# Side-chain changes in a nanobody designed against HssR

The target was the heme response regulator HssR from Bacillota, and the sequence used may represent a single domain. The site was largely helical, with neighbouring loops and a strand. All structures and outcomes below are model predictions, and none was tested by experiment.

Target sequence: MILTYKEFSLLACLMENAGRAFTREQLLETVWGYDYEGGTRTVDVHVQTLRTKLGESGRFIETVRGVGYRFGE

Starting nanobody (VHH): QVQLQESGGGLVQPGGSLRLSCAASGFTSSIASMRWYRQAPGEEREFVAFILVKVGVANYADSVKGRFTISRDNGKNTLYLQMNSLKPEDTAVYFCVAKRAGGPKSWGQGTQVTVSS

A model of the two together, with the target as the first chain:
């Protein structure tokens, strides 16, 4: 399985903080940078791609309704 | 606390191979990622390889891609670095690093790798 640098960085951020919910804005700033001008939909697209590439392990990337995303247990 | 012990370093000729091991002990159940770094004399520590534990996904520095392989023993919290086609520029102290979710990194003491004809 091959992840792009941004896919790997997003996954590492979630996993190294497993259990902590991040907003889309927090993930965008952390992985893409505070001056990235793309929208938060960039995060959603990367999460969707990660879930697909990870297969069954993709279930660990959880949507937290009203908040954003976290890596579950 | 996680404690890390590296082993497997040594002297090897160019083109040779070594396998480094890093045994993790202590509070290992929450380890999210493990890494190898290296440091040559007079230089800053350099990233070598990174593995995300639960999913088994790895990433490598460009300088070692295709030559080095990071892996883990699933049951034993032992990290490995298989180093093939070694070059003199791979000479360094190699450090194992573990990061627990939500916690600080833990560093090993390092193991010397010397590649010399």
């Amino acid at each position: 399985m091959i992840l792009t640098y941004k896919e790997f960085s997003l996954l590492a951020c979630l996993m190294e903080n497993a259990g902590r919910a991040f907003t889309r804005e927090q993930l965008l700033e952390t992985v893409w940078g505070y001056d990235y001008e793309g929208g938060t939909r960039t995060v959603d697209v990367h999460v969707q791609t990660l879930r697909t590439k990870l297969g069954e392990s993709g279930r660990f990337i959880e949507t937290v309704r009203g908040v954003g995303y976290r890596f579950g247990e | 606390q996680v404690q890390l012990q590296e082993s497997g370093g040594g002297l090897v000729q160019p083109g040779g191979s070594l396998r480094l091991s890093c045994a993790a002990s202590g509070f290992t159940s929450s380890i999210a990622s493990m890494r190898w770094y290296r440091q040559a004399p007079g230089e800053e520590r350099e990233f070598v390889a990174f593995i995300l534990v639960k999913v088994g996904v790895a990433n490598y520095a460009d300088s070692v891609k295709g030559r080095f392989t990071i892996s883990r023993d699933n049951g034993k919290n032992t990290l490995y670095l298989q180093m093939n086609s070694l070059k003199p520029e791979d000479t360094a102290v190699y450090f194992c690093v573990a990061k627990r979710a939500g916690g600080p990194k833990s560093w090993g003491q390092g193991t010397q790798v010397t590649v010399s004809s």

Residues are numbered sequentially along each chain, without an antibody scheme. Initially, the nanobody's CDR2 covered a hydrophobic patch around target Phe8, Leu11 and Met15, while CDR1 and CDR3 met target Glu16. Each round changed the nanobody and was compared with the baseline, the best design up to that point.

## Round 1: S33F, K54D, A101R

Ser33 in CDR1 hydrogen-bonded to target Glu16, Lys54 in CDR2 lay against target Phe60 and Phe71, and Ala101 in CDR3 grazed target Met15, Glu16 and Ala18. The variant was predicted to bind far more weakly and could not be placed reliably. Losing the hydroxyl, reversing a charge or adding bulk could each have contributed.

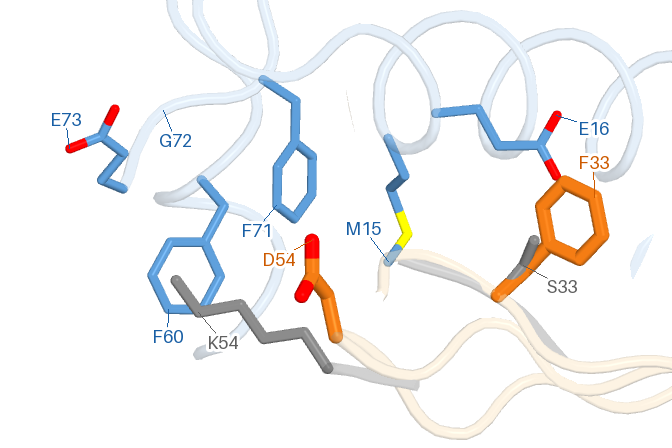
K54D and S33F, laid onto the earlier pose near target Glu16, Phe60 and Phe71, with old side chains gray, new ones orange and target residues blue. In every panel, a dashed line is a polar contact in that particular model; only those that persist from model to model count as bonds in the text.

## Round 2: F50L, L52I, V53L

Within CDR2, Phe50 contacted target Phe8 and Ala12, Leu52 sat among target Phe8, Leu11, Ala12 and Met15, and Val53 brushed target Met15. The modelled interface deteriorated sharply, leaving no dependable pose. All the replacements were hydrophobic, which suggested that shape mattered.

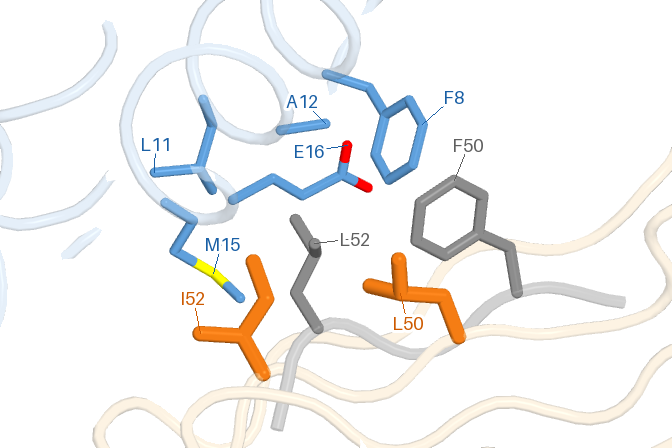
L52I and F50L beside target Phe8, Leu11, Ala12 and Met15.

## Round 3: R100E

Arg100 in CDR3 had only marginal contact with target Glu16. Predicted binding was essentially unchanged, and the baseline stayed. Glu100 was equally peripheral, probably explaining why the charge reversal was tolerated.

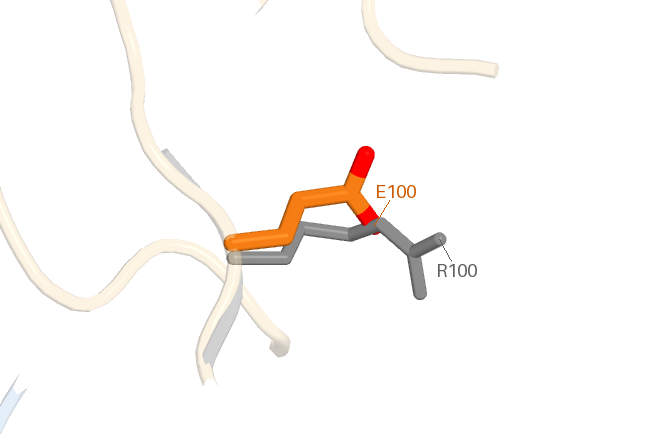
R100E, with no target residue near enough to draw.

## Round 4: V57I, K105P

Val57 in CDR2 rested on target Met1, Leu3 and Phe8, whereas Lys105 made no lasting target contact. This pair was predicted to bind more tightly and became the baseline. Ile57 kept the same partners and Pro105 stayed clear, while nanobody Val55 reached target Leu54 and nanobody Lys99 formed a salt bridge with target Glu16. Fuller packing or a stiffer CDR3 could have been responsible.

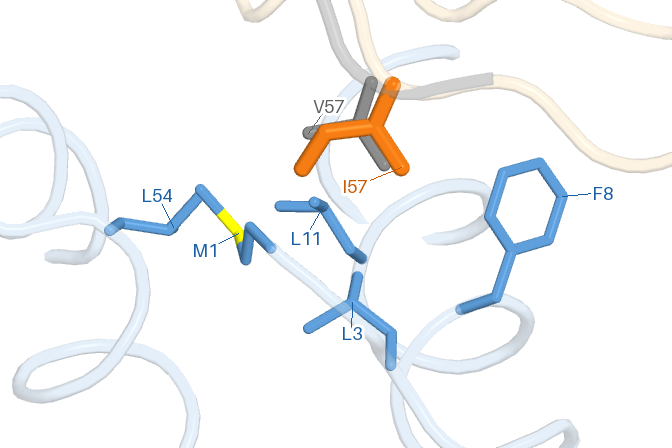
V57I among target Met1, Leu3 and Phe8.

## Round 5: F50V

In the new baseline, Phe50 leaned on target Phe8. The modelled interface improved, and the change was carried forward. Val50 retained that contact, so the aromatic ring appeared dispensable, although the contacts alone did not explain the gain.

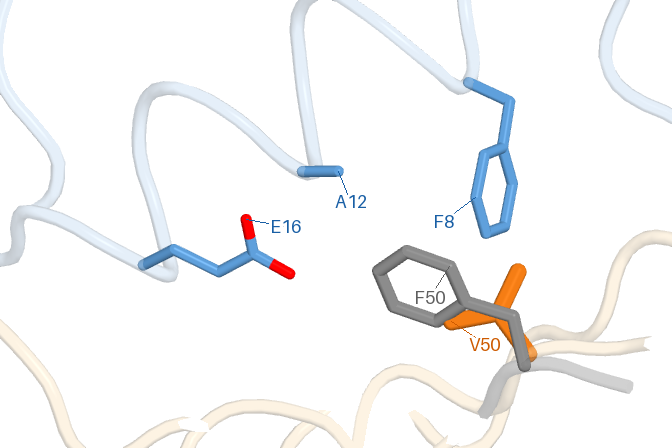
F50V near target Phe8, Ala12 and Glu16.

## Round 6: V55M

Val55 in CDR2 lay against target Met15. The change made no appreciable difference to predicted binding and was not kept. Met55 touched target Met15, Leu54, Ser57 and Phe71, but the cost of ordering a flexible side chain may have offset its wider reach.

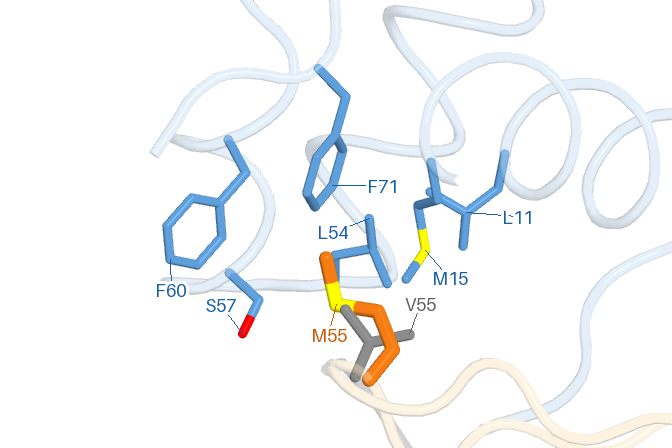
V55M beside target Met15, Leu54, Ser57 and Phe71.

## Round 7: A32K

Ala32 in CDR1 abutted target Glu16. With lysine there, the nanobody was predicted to bind more weakly. Lys32 touched target Glu16 and Ala18 without forming a salt bridge, and the backbone hydrogen bond between nanobody Gly102 and target Glu16 disappeared. The long side chain may have displaced CDR3.

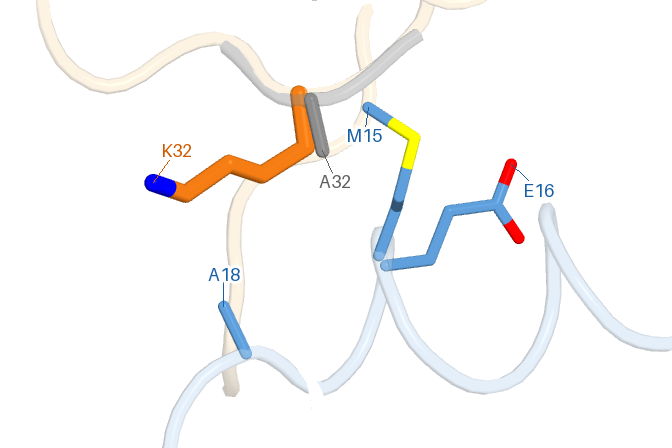
A32K next to target Glu16 and Ala18.

## Round 8: V55M, N59I, K99R

Val55 contacted target Met15, Asn59 touched target Phe8, and Lys99 formed a salt bridge with target Glu16. The modelled interface deteriorated greatly. Met55 spread out as before, while Ile59 and Arg99 kept their predecessors' partners, so the contacts offered no explanation. Because V55M alone had been neutral, the other changes or the combination were the likelier cause.

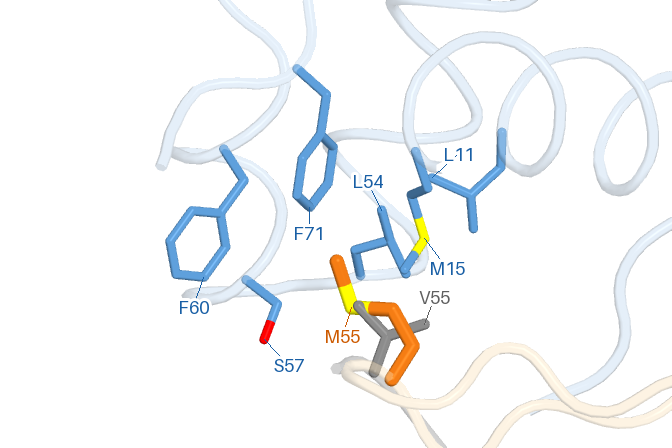
V55M near target Leu11, Met15, Leu54 and Phe71.

## Round 9: V55P

Proline replaced Val55, the neighbour of target Met15. Much weaker binding was predicted. Pro55 touched target Leu54 but not Met15, and nanobody Lys54 lost target Phe71. Proline's constrained backbone probably reshaped the CDR2 turn, which methionine would not have needed to do.

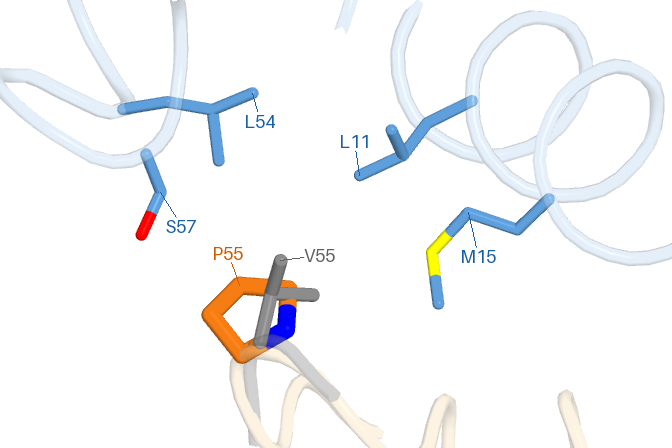
V55P near target Met15, Leu54 and Ser57.

## Round 10: V50P, I57Y, A101R

Val50 met target Phe8, Ile57 covered target Met1, Leu3 and Phe8, and Ala101 skirted target Met15, Glu16 and Ala18. The variant was predicted to bind far more weakly, with no trustworthy placement. Proline may have disturbed the strand at position 50, or either larger side chain may have crowded the interface.

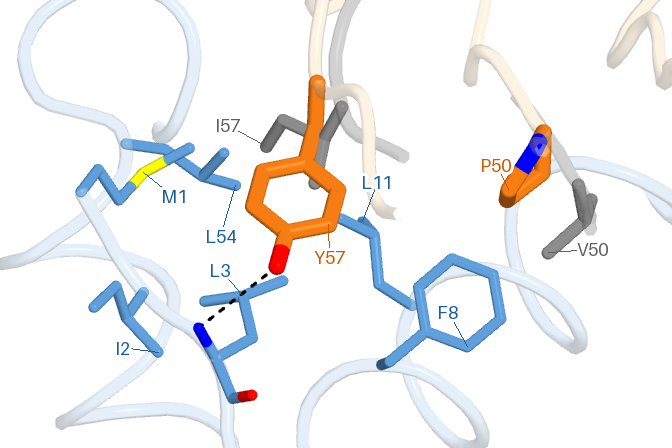
I57Y and V50P around target Met1, Leu3 and Phe8.

## Round 11: L52I

Leu52 nestled among target Phe8, Leu11, Ala12 and Met15. On this change alone, the modelled interface deteriorated severely and the pose became uncertain. Isoleucine is the same size as leucine but branches nearer the backbone, which presumably fitted this hollow poorly. That could also have sufficed to explain round 2.

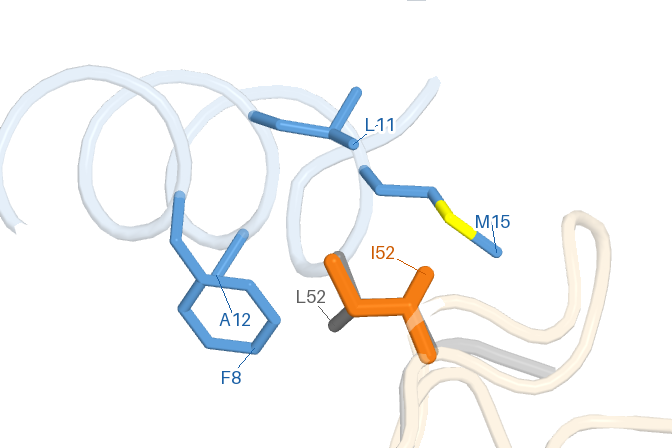
L52I facing target Phe8, Leu11, Ala12 and Met15.

## Round 12: I57W, A101Y

Ile57 sat against target Met1, Leu3 and Phe8, and Ala101 lightly touched target Met15, Glu16 and Ala18. The aromatic pair was predicted to bind much more weakly, and no clear pose emerged. As in round 10, both positions had been enlarged, so crowding at either was plausible.

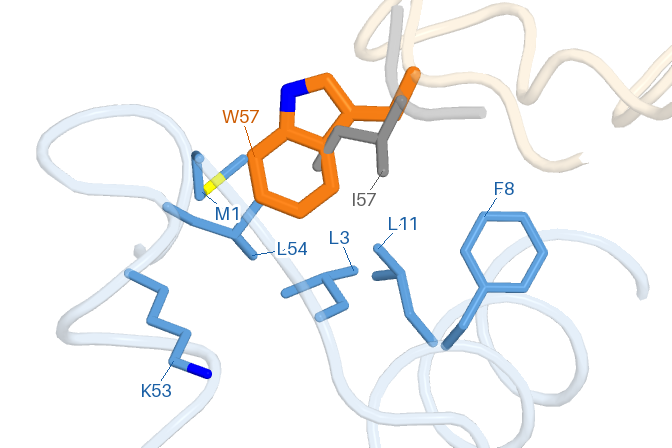
I57W near target Met1, Leu3, Phe8 and Leu54.

## Round 13: L52M, V55L, I57M

Leu52 contacted target Phe8, Leu11, Ala12 and Met15, Val55 met target Met15, and Ile57 touched target Met1, Leu3 and Phe8. The modelled interface deteriorated, though a pose survived. Met52 lost target Leu11, Leu55 touched target Met15 and Leu54, and Met57 exchanged target Phe8 for Leu11 and Leu54. The flexible methionines may have adapted to the patch while fitting it less snugly.

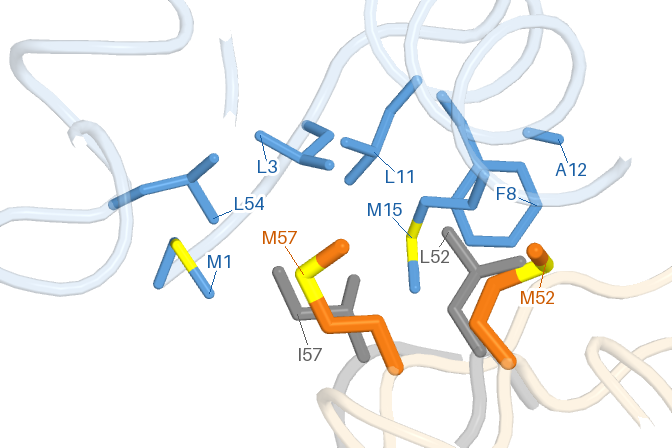
I57M and L52M over target Leu3, Phe8, Leu11 and Met15.

## Round 14: R35Y, V53I, A101P

Arg35 in CDR1 formed a salt bridge with target Glu16, Val53 grazed target Met15, and Ala101 hovered by target Met15, Glu16 and Ala18. Tighter binding was predicted, and all three changes entered the baseline. Tyr35 hydrogen-bonded to target Glu16, Ile53 remained peripheral, and Pro101 settled against target Glu16, Asn17 and Ala18. Nanobody Gly102 lost its backbone hydrogen bond, but the new contacts may have more than compensated.

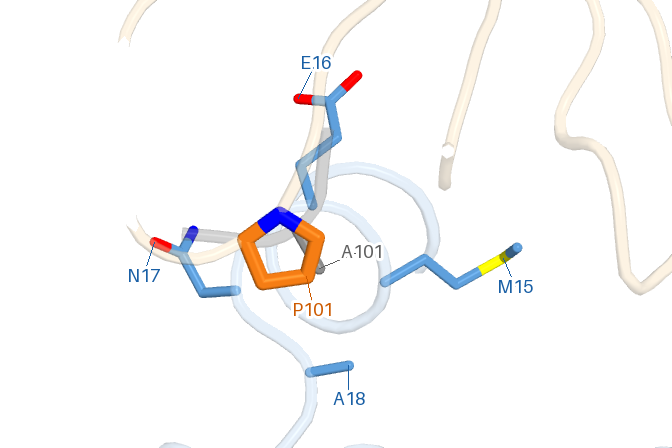
A101P beside target Glu16, Asn17 and Ala18.

## Round 15: M34E, Y35R, P101A

Met34 had no steady contact with the target, Tyr35 hydrogen-bonded to target Glu16, and Pro101 lay along target Glu16, Asn17 and Ala18. This variant was predicted to bind more weakly. Arg35 restored the salt bridge, Ala101 touched only lightly, and Glu34 stayed off the target. The result was consistent with a benefit from Tyr35 or Pro101, but position 34 usually faces the nanobody core, where a charge could itself be costly.

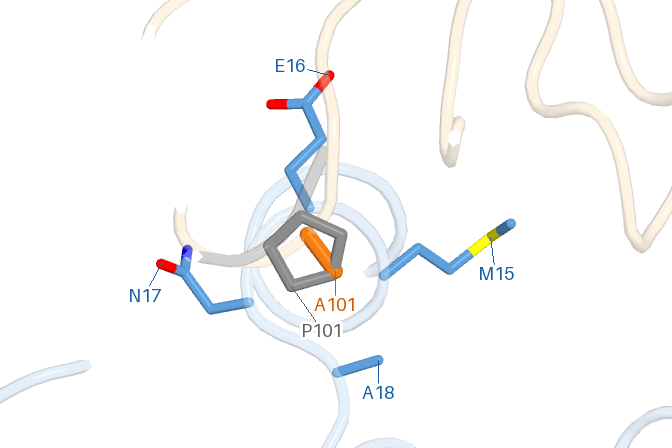
P101A near target Met15, Glu16, Asn17 and Ala18.

## Round 16: L52Y

Leu52 occupied the hollow lined by target Phe8, Leu11, Ala12 and Met15. With tyrosine, the modelled interface deteriorated drastically and the nanobody could not be positioned with confidence. The rigid ring was probably too large, reinforcing the inference that this site selected for shape.

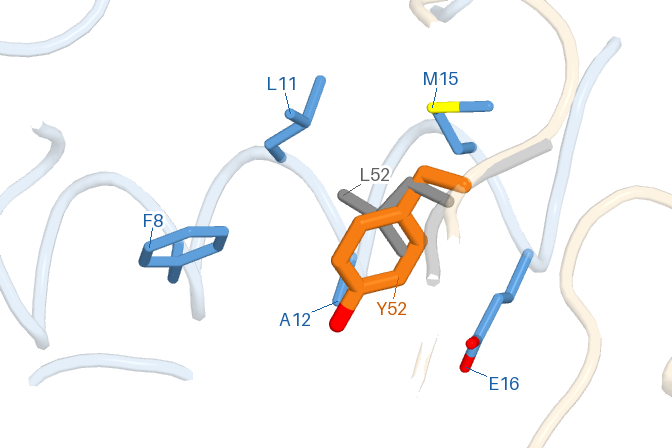
L52Y against target Phe8, Leu11, Ala12 and Met15.

## Round 17: L52W, I57G, R100F

Leu52 and Ile57 flanked target Phe8 in the hydrophobic patch, while Arg100 only brushed target Glu16. Far weaker binding was predicted, again without a reliable pose. Tryptophan may have overfilled the hollow and glycine removed a packing side chain, but the three effects could not be separated.

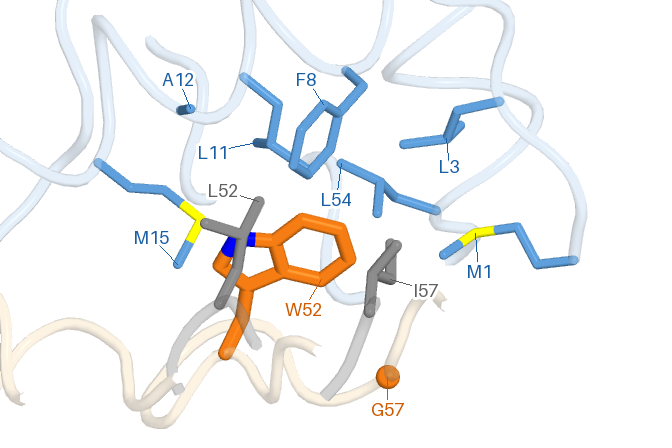
L52W and I57G across target Met1, Leu3, Phe8, Leu11 and Met15.

## The final design and what the target favors

The best design came from round 14 and carried R35Y, F50V, V53I, V57I, A101P and K105P. It was predicted to bind far more tightly than the start, with a confidently modelled interface.

Final nanobody: QVQLQESGGGLVQPGGSLRLSCAASGFTSSIASMYWYRQAPGEEREFVAVILIKVGIANYADSVKGRFTISRDNGKNTLYLQMNSLKPEDTAVYFCVAKRPGGPPSWGQGTQVTVSS

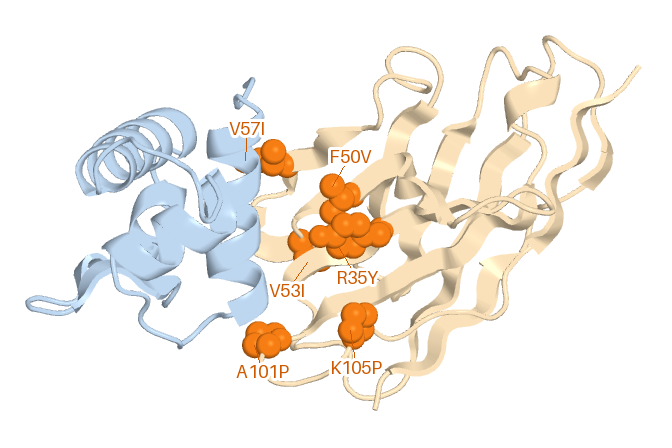
The final complex, with the target pale blue, the nanobody pale orange and side chains differing from the start as orange spheres.

On the hydrophobic patch, the predictions favored closely fitting aliphatic side chains in CDR2. Leucine at nanobody position 52 was the clearest preference, joined by valine at 50 and isoleucine at 57 around target Phe8, which nanobody Asn59 also touched. Position 55 accepted valine or methionine against target Met15. Nanobody Lys54 lay against target Phe60 and Phe71 and, in the final model, formed a salt bridge with target Glu73.

Around target Glu16, the favored design supplied hydrogen bonds from nanobody Ser33 and Tyr35, with packing from Ala32, Lys99 and Pro101. Additional positive charge was not automatically useful there, and position 100 tolerated either charge. Support for Tyr35, Ile53, Ile57, Pro101 and Pro105 came only from combined changes.

The predictions argued against isoleucine or aromatic rings at nanobody position 52, proline at 55 and lysine at 32. They also discouraged bulky residues at 57 and 101, although these were never tried alone.